The starting design is a 120-residue nanobody that sits against the putative protein N5-glutamine methyltransferase MJ0928 of Methanocaldococcus jannaschii, spanning a helix near the target's N-terminus and a hairpin near its C-terminus. All structures and binding effects described here are predicted by computation, and none has been measured.

Target sequence: MIIEIEGIKLKLHPEVYEPAEDSILLLKNLVDVKNKDVLEIGVGTGLISIACAKKGAKKIVGVDINPYAVKLAKENAKLNNVNISFFESDLFENVTGKFDVILFNPPYLPTSEDEKIDSYLNFAFDGGKDGREILDRFIYELPNYLKKGGVVQILQSSLTGEKETINKLKPLGFKVEISARLKVPFEELMVINAWRL

Starting nanobody sequence: QLQLVESGGGLVQAGGSLRLSCTASGFVSHMGWFRQGPGKEREFVASIFMTIDVSYYADSVKGRFTISRDNAKNTLYLQMNSLKSEDTAVYYCAARVGARGRPPGEYDYWGKGTRVTVSS

Folding the sequences together gives this model.
Amino acid sequence: MIIEIEGIKLKLHPEVYEPAEDSILLLKNLVDVKNKDVLEIGVGTGLISIACAKKGAKKIVGVDINPYAVKLAKENAKLNNVNISFFESDLFENVTGKFDVILFNPPYLPTSEDEKIDSYLNFAFDGGKDGREILDRFIYELPNYLKKGGVVQILQSSLTGEKETINKLKPLGFKVEISARLKVPFEELMVINAWRL
Amino acid sequence: QLQLVESGGGLVQAGGSLRLSCTASGFVSHMGWFRQGPGKEREFVASIFMTIDVSYYADSVKGRFTISRDNAKNTLYLQMNSLKSEDTAVYYCAARVGARGRPPGEYDYWGKGTRVTVSS
């Protein structure tokens, strides 16, 4: 099945997180990427990376721990006639260089049900026992990959503590703002922008 | 328990139009329409996010069908134009309350369906 979101055609795959309110909130609130070096961590279907290419990013690297996502994102880039470097990586493990913009939609645990999804998606997207393990690893490594003057955009749920995220970023020299909010059942989604000063 | 109630089905001549409605009894994040034709498996028609103004369509209905919402009434609509005999099906409303992606086609709640018959 092929869906179209904001002029971007996407093939879907049973082993890959399909776009939802979290992905679309980030899409609609992307910073200016024109002529920028962009890194996306957790590319899924490739939606965000492909959007960045269509918006005139200079260089785009997209990574995912899930090999099905990497393969799907490459197929979707071809489908949209854009050229993006996609490869497997656990967060920054296989990433080199520094970027102007880093984009991350971290995993978190569902609030109520769905144990079968947990068997496959948990290998790629599990946020740990409190929902913050992956996010905290990301924040720890982030300064090594973001250029001075650059920005990171993090999609976060109210369930994983935006105040704690802000409190961890500020001592690292970031100016932090919440650029968008979306109330959905059981939670509020936020786009956090953090500028490296 | 969330309930979905479809309405607006009926008999219509080929080339005609019909508007389906689905009212949800509670707050949902994503709603869609599916259909099942005689002797066929259920297939995706269209979906819309209730909280962000984004929608998408199956290729077979693109340009002919329009999905929309009225958040004040918690209601989903499907405007079906230029109907063809192959659009004959039971149309089901579906809803999802979670804000994160799932495997394609997985929804938490389903309506009982409304029948659409397109005569030639």

Residues are numbered sequentially along each chain, without an antibody numbering scheme. Binder F49, I52 and V54 gather around target I24 in the helix, while binder F27, T51 and V97 cover the hairpin at L182, V184, P185 and F186. In the nanobody's third binding loop, A99 forms backbone hydrogen bonds with target E21 and D22, and R96 and R100 form salt bridges with target E18 and D22, respectively. Binder F44, Y56 and K62 meet the target's first strand. This design is the initial reference, and each variant is built from and compared with the reference current at the time.

The first variant combines T51->Y, A99->S and G101->E, and predicted affinity falls. In the reference, T51 rests on target L182 and V184, A99 fits against E21, V184 and L189, and G101 lies near acidic E18 and D22. A glutamate there may be repelled, but the variant cannot be placed reliably, and no single edit can be blamed.

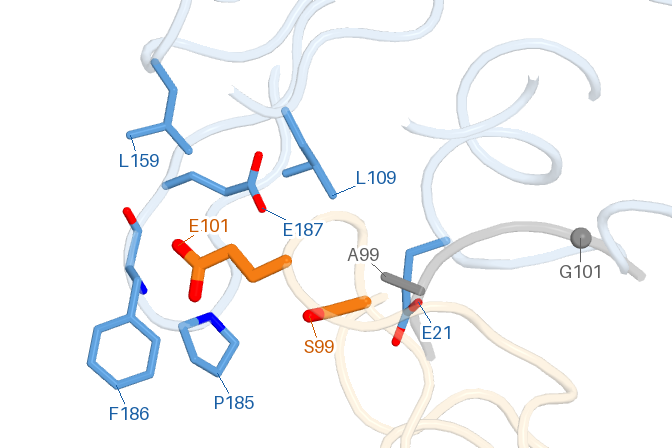
G101->E and A99->S near target E21, P185, F186 and E187, with the old binder overlaid on the new pose; old side chains are gray, new ones orange and target residues blue. Here and below, any dashes link polar atoms that lie close in one sampled model; the text goes by what most predictions agree on, which may be fewer bonds.

The combination F27->L, V28->M and R100->Y is disfavored by the calculation. Besides pairing with target D22, binder R100 lies against Y108 and hydrogen-bonds to N105 and the backbone of P106. Tyrosine lacks the charge that suits this polar site, a plausible cost, although the new binding mode is uncertain and the edits beside target P185 may also matter.

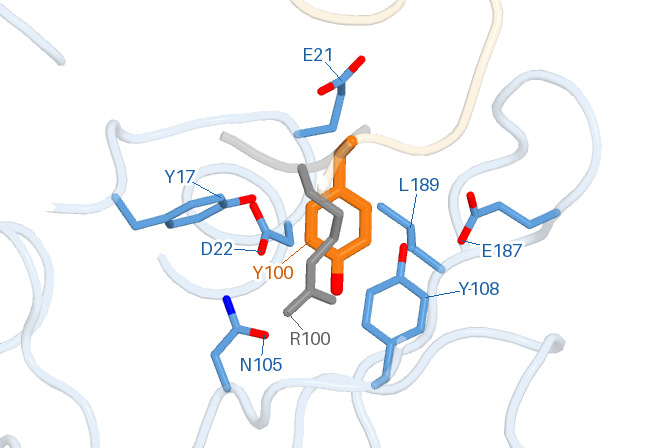
R100->Y among target Y17, D22, N105 and Y108.

With V54->D, Y56->K and R100->Y, predicted affinity falls sharply. Binder V54 ordinarily covers target I24, and Y56 covers I3 and I5. No dependable arrangement emerges, but placing charges against these isoleucines probably compounds the loss of the arginine.

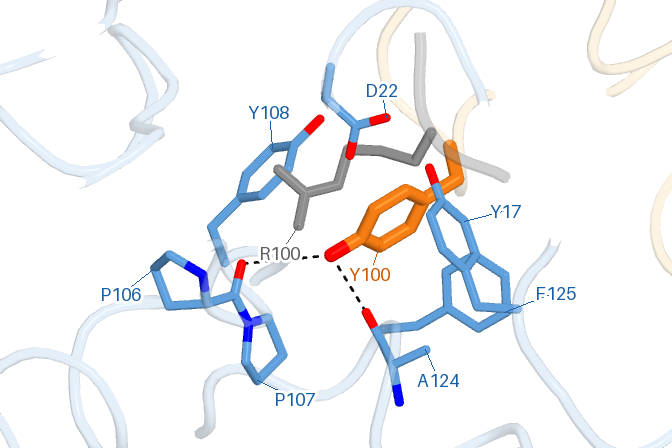
R100->Y with target D22, P106, Y108 and F125.

The single edit F49->H is computed to be strongly unfavorable. The phenylalanine lies over target A20, E21 and I24 at the start of the helix. Histidine is smaller and more polar, so the result suggests a need for a substantial hydrophobic side chain, though the histidine's own contacts are unresolved.

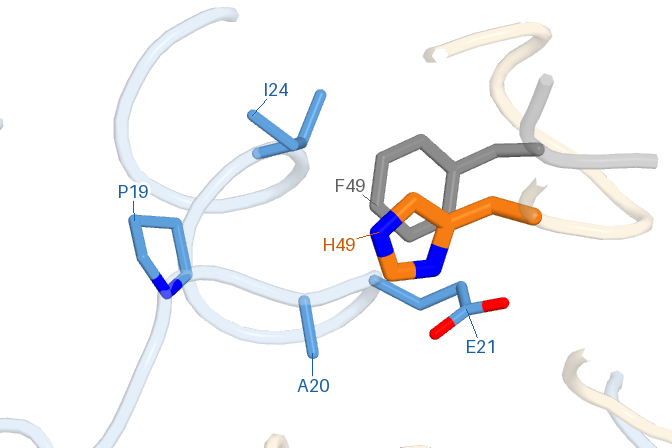
F49->H beside target P19, A20, E21 and I24.

For R102->Y, predicted affinity falls. The arginine only grazes target E18, and the tyrosine only grazes E18 and F125. Elsewhere, binder A99 loses its backbone bond to target D22 and binder P104 leaves L12 and H13. These losses may outweigh new contacts from binder Y56 to the backbone of target P19 and from P103 to target F125.

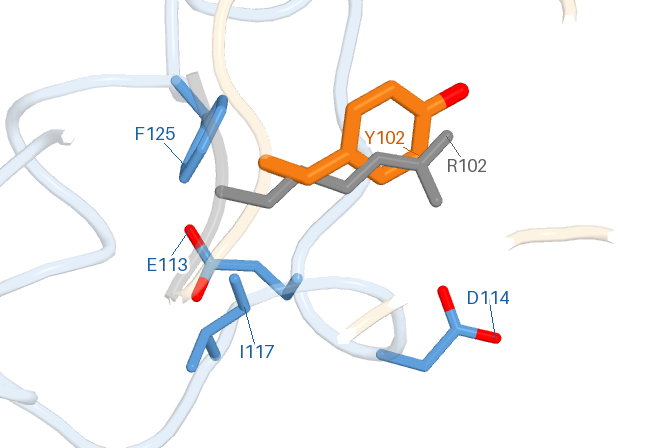
R102->Y with target E113, D114, I117 and F125.

R100->K leaves predicted affinity essentially unchanged, and the reference keeps its arginine. Lysine preserves the salt bridge to target D22, the hydrogen bonds to N105 and P106 and the packing on Y108, and also reaches Y17 and F125. The site appears to need a positive hydrogen-bond donor on a long chain, which either residue supplies.

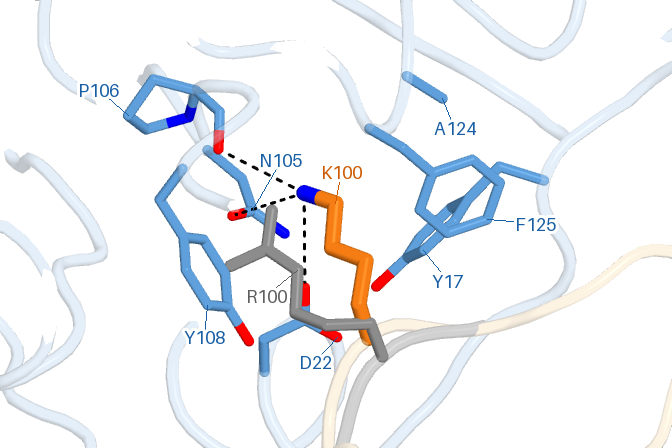
R100->K among target Y17, D22, N105, P106 and Y108.

The variant carrying V54->R, A99->E and P103->V is strongly disfavored by the calculation. It puts a charge where valine covers target I24, an acid where alanine adjoins target E21 and D22, and a more flexible residue in place of proline. Each could contribute, and the modelled complex is too uncertain to distinguish them.

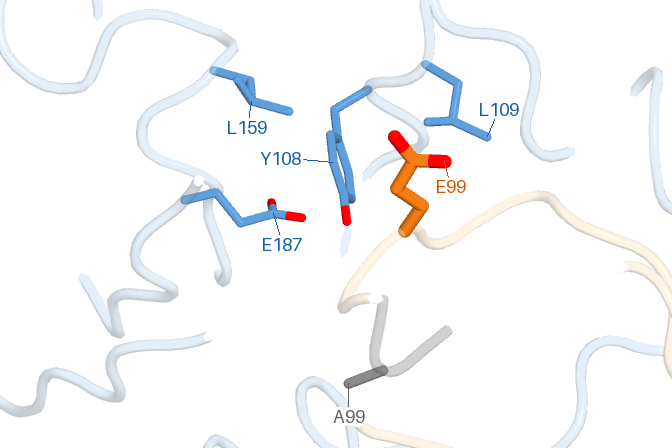
A99->E near target Y108, L109, L159 and E187, with the old binder overlaid on the new pose.

On its own, P103->S makes predicted affinity fall steeply. The proline only brushes target P14, E18 and L121, so direct contacts do not explain the loss. Its ring may hold the loop in a useful shape, but there is no trustworthy structure of the variant to confirm this.

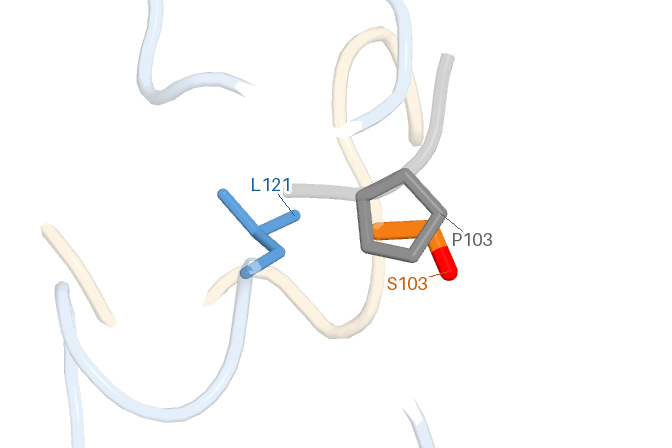
P103->S near target L121, with the old binder overlaid on the new pose.

Together, F27->M, R100->L and G101->H are computed to be highly unfavorable. Leucine cannot reproduce the salt bridge to target D22, methionine removes a ring from target V184 and P185, and histidine adds bulk where glycine has none. These remain possible causes, since the variant finds no well-defined position.

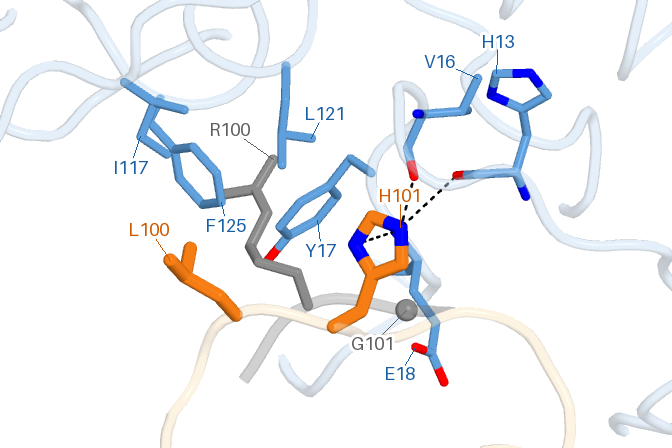
R100->L and G101->H near target Y17, E18, L121 and F125, with the old binder overlaid on the new pose.

With P103->F, P104->I and E106->L, predicted affinity falls. The binder shifts, bringing F103 onto target M1, L12 and E18 and L106 onto target F125, while I104 makes little contact. However, binder F44, F49 and I52 lose their respective contacts with target M1, I24 and L182. The loop's gains seem to come at the expense of established packing.

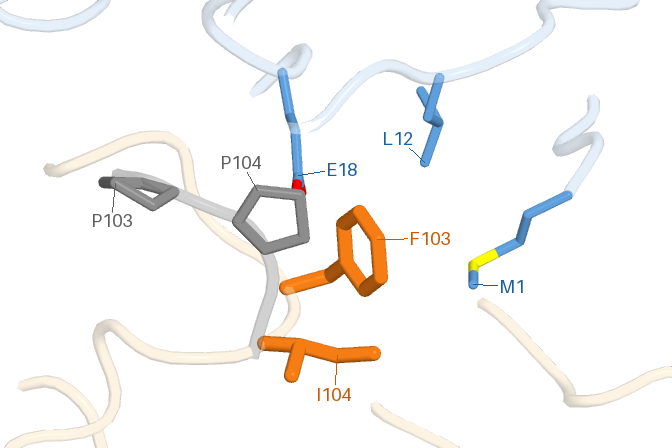
P103->F and P104->I beside target M1, L12 and E18, with the old binder overlaid on the new pose.

The set F27->L, P104->L and G105->R is slightly favored by the calculation and becomes the reference. In a shifted pose, L27 covers target P185 and F186 instead of V184 and P185. Binder L104 exchanges the proline's contacts with target L12 and H13 for packing on M1 and E18 and a backbone hydrogen bond to E18, and R105 also reaches M1. The margin may be small because binder F49 leaves target I24 and A99 loses its bond to D22.

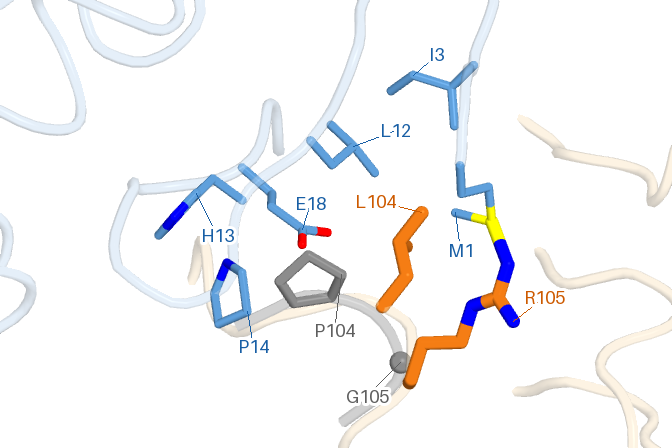
P104->L and G105->R with target M1, L12, H13 and E18.

Adding A99->L makes predicted affinity rise slightly, and the edit is carried forward. In the reference, binder A99 now lies against target F125, and leucine keeps that partner. A larger nonpolar side chain plausibly covers the ring more fully.

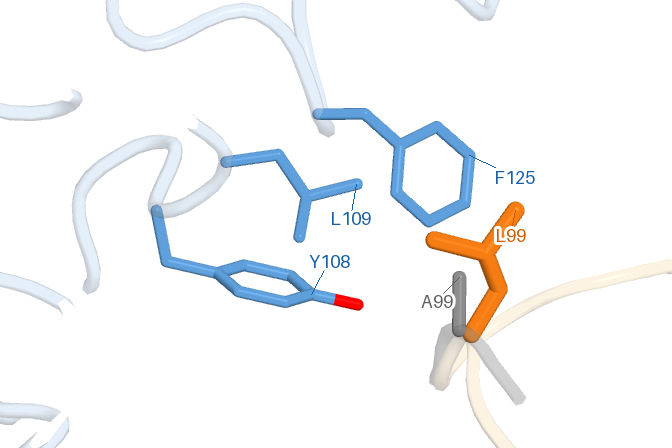
A99->L beside target Y108, L109 and F125.

The edits M50->W, T51->Y and G98->Y are computed to be favorable, and all enter the reference. Binder Y51 keeps the threonine's contact with target V184, extends to P185 and makes a backbone hydrogen bond to E21. Where glycine has no steady partner, Y98 lies on target P185 and F186 and hydrogen-bonds to E187, a pairing suited to a ring with a polar tip. W50 merely skims target E21, while binder F49 regains I24 and adds I5 and P19. Fuller coverage of the hairpin and helix probably helps, though no edit is isolated.

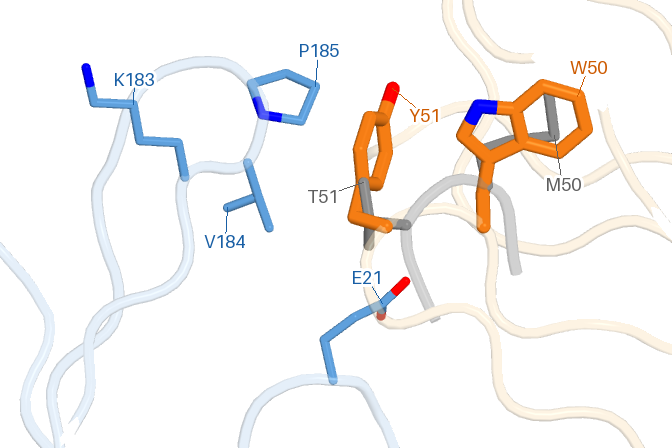
T51->Y and M50->W with target E21, K183, V184 and P185.

The variant L27->F, L104->P and R105->G, which restores the starting residues at these positions, is disfavored. As the binder shifts, F27 holds target P185 without F186, P104 meets target M1, L12 and E18 but not A20, and G105 loses the arginine's contact with target P14. Binder Y51 also loses its bond to E21. As a group, the replaced residues thus appear to remain useful in the altered interface.

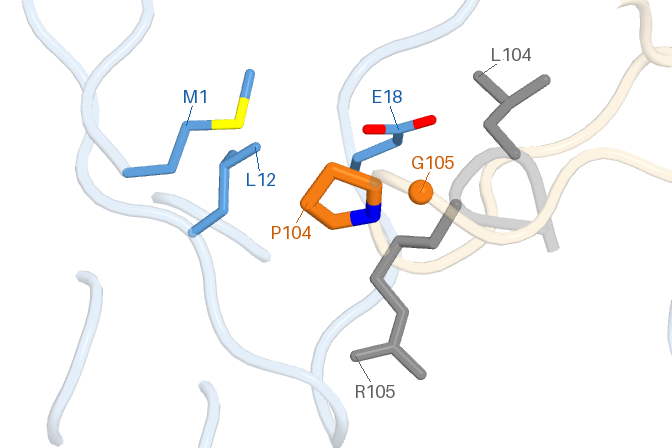
L104->P and R105->G near target M1, L12 and E18, with the old binder overlaid on the new pose.

With F49->I, I52->K and R100->V, predicted affinity falls sharply. The edits remove the ring spanning target I5, P19, A20 and I24, place a positive charge by target L25 and K28, and abolish the salt bridge to D22. Any could be costly, and the resulting geometry is unresolved.

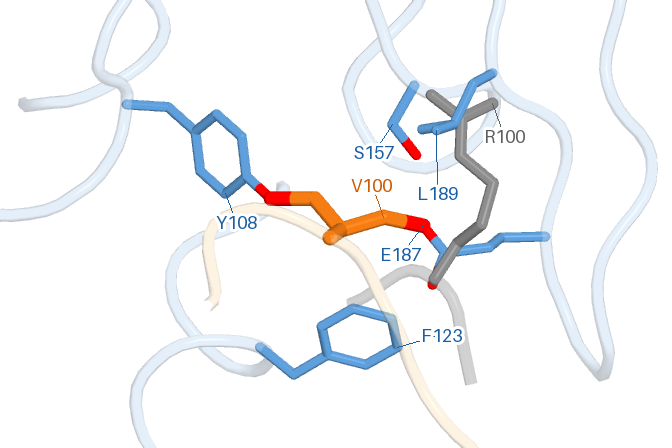
R100->V near target Y108, F123, E187 and L189, with the old binder overlaid on the new pose.

The combination Y51->M, L104->K and R105->Y is computed to be unfavorable. The pose moves, and M51 retains target V184 but loses P185 and the bond to E21. Neither K104 nor Y105 finds a steady partner, whereas their predecessors cover target E18, A20 and P14. Reduced contact at both sites is the likely cause.

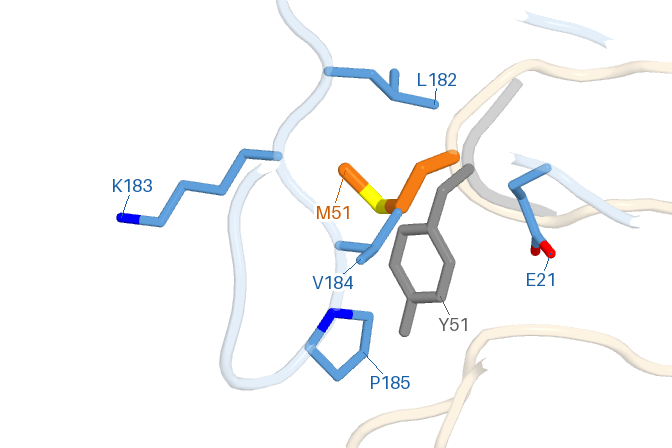
Y51->M beside target E21, L182, V184 and P185.

The best design overall carries F27->L, M50->W, T51->Y, G98->Y, A99->L, P104->L and G105->R. The calculation strongly favors it over the start, and its interface is predicted with moderate confidence.

Final nanobody sequence: QLQLVESGGGLVQAGGSLRLSCTASGLVSHMGWFRQGPGKEREFVASIFWYIDVSYYADSVKGRFTISRDNAKNTLYLQMNSLKSEDTAVYYCAARVYLRGRPLREYDYWGKGTRVTVSS

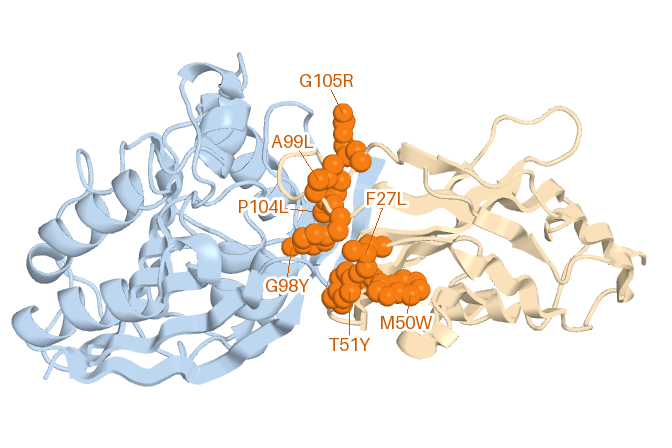
The final complex, with the target pale blue, the binder pale orange and side chains that differ from the start as orange spheres.

Against this target, the predictions favor hydrophobic cover for the helix around I24 and the neighboring first strand, supplied by binder F49, I52, V54 and Y56. The evidence is most direct for phenylalanine at 49. They also favor arginine or lysine at binder position 100 to pair with target D22, and proline at 103, perhaps for loop shape. Tyrosines at 51 and 98 and leucine at 27 suit the target hairpin, while leucine at 104 and arginine at 105 suit the target loop from P14 to A20, although these preferences rest on grouped edits. Leucine at 99 offers a slight predicted gain once that position faces target F125. The changes to avoid are those found in disfavored variants: polar or charged residues on the hydrophobic helix contacts, acids near target E18, E21 and D22, a neutral residue at binder position 100, tyrosine in place of R102, and replacement of P103.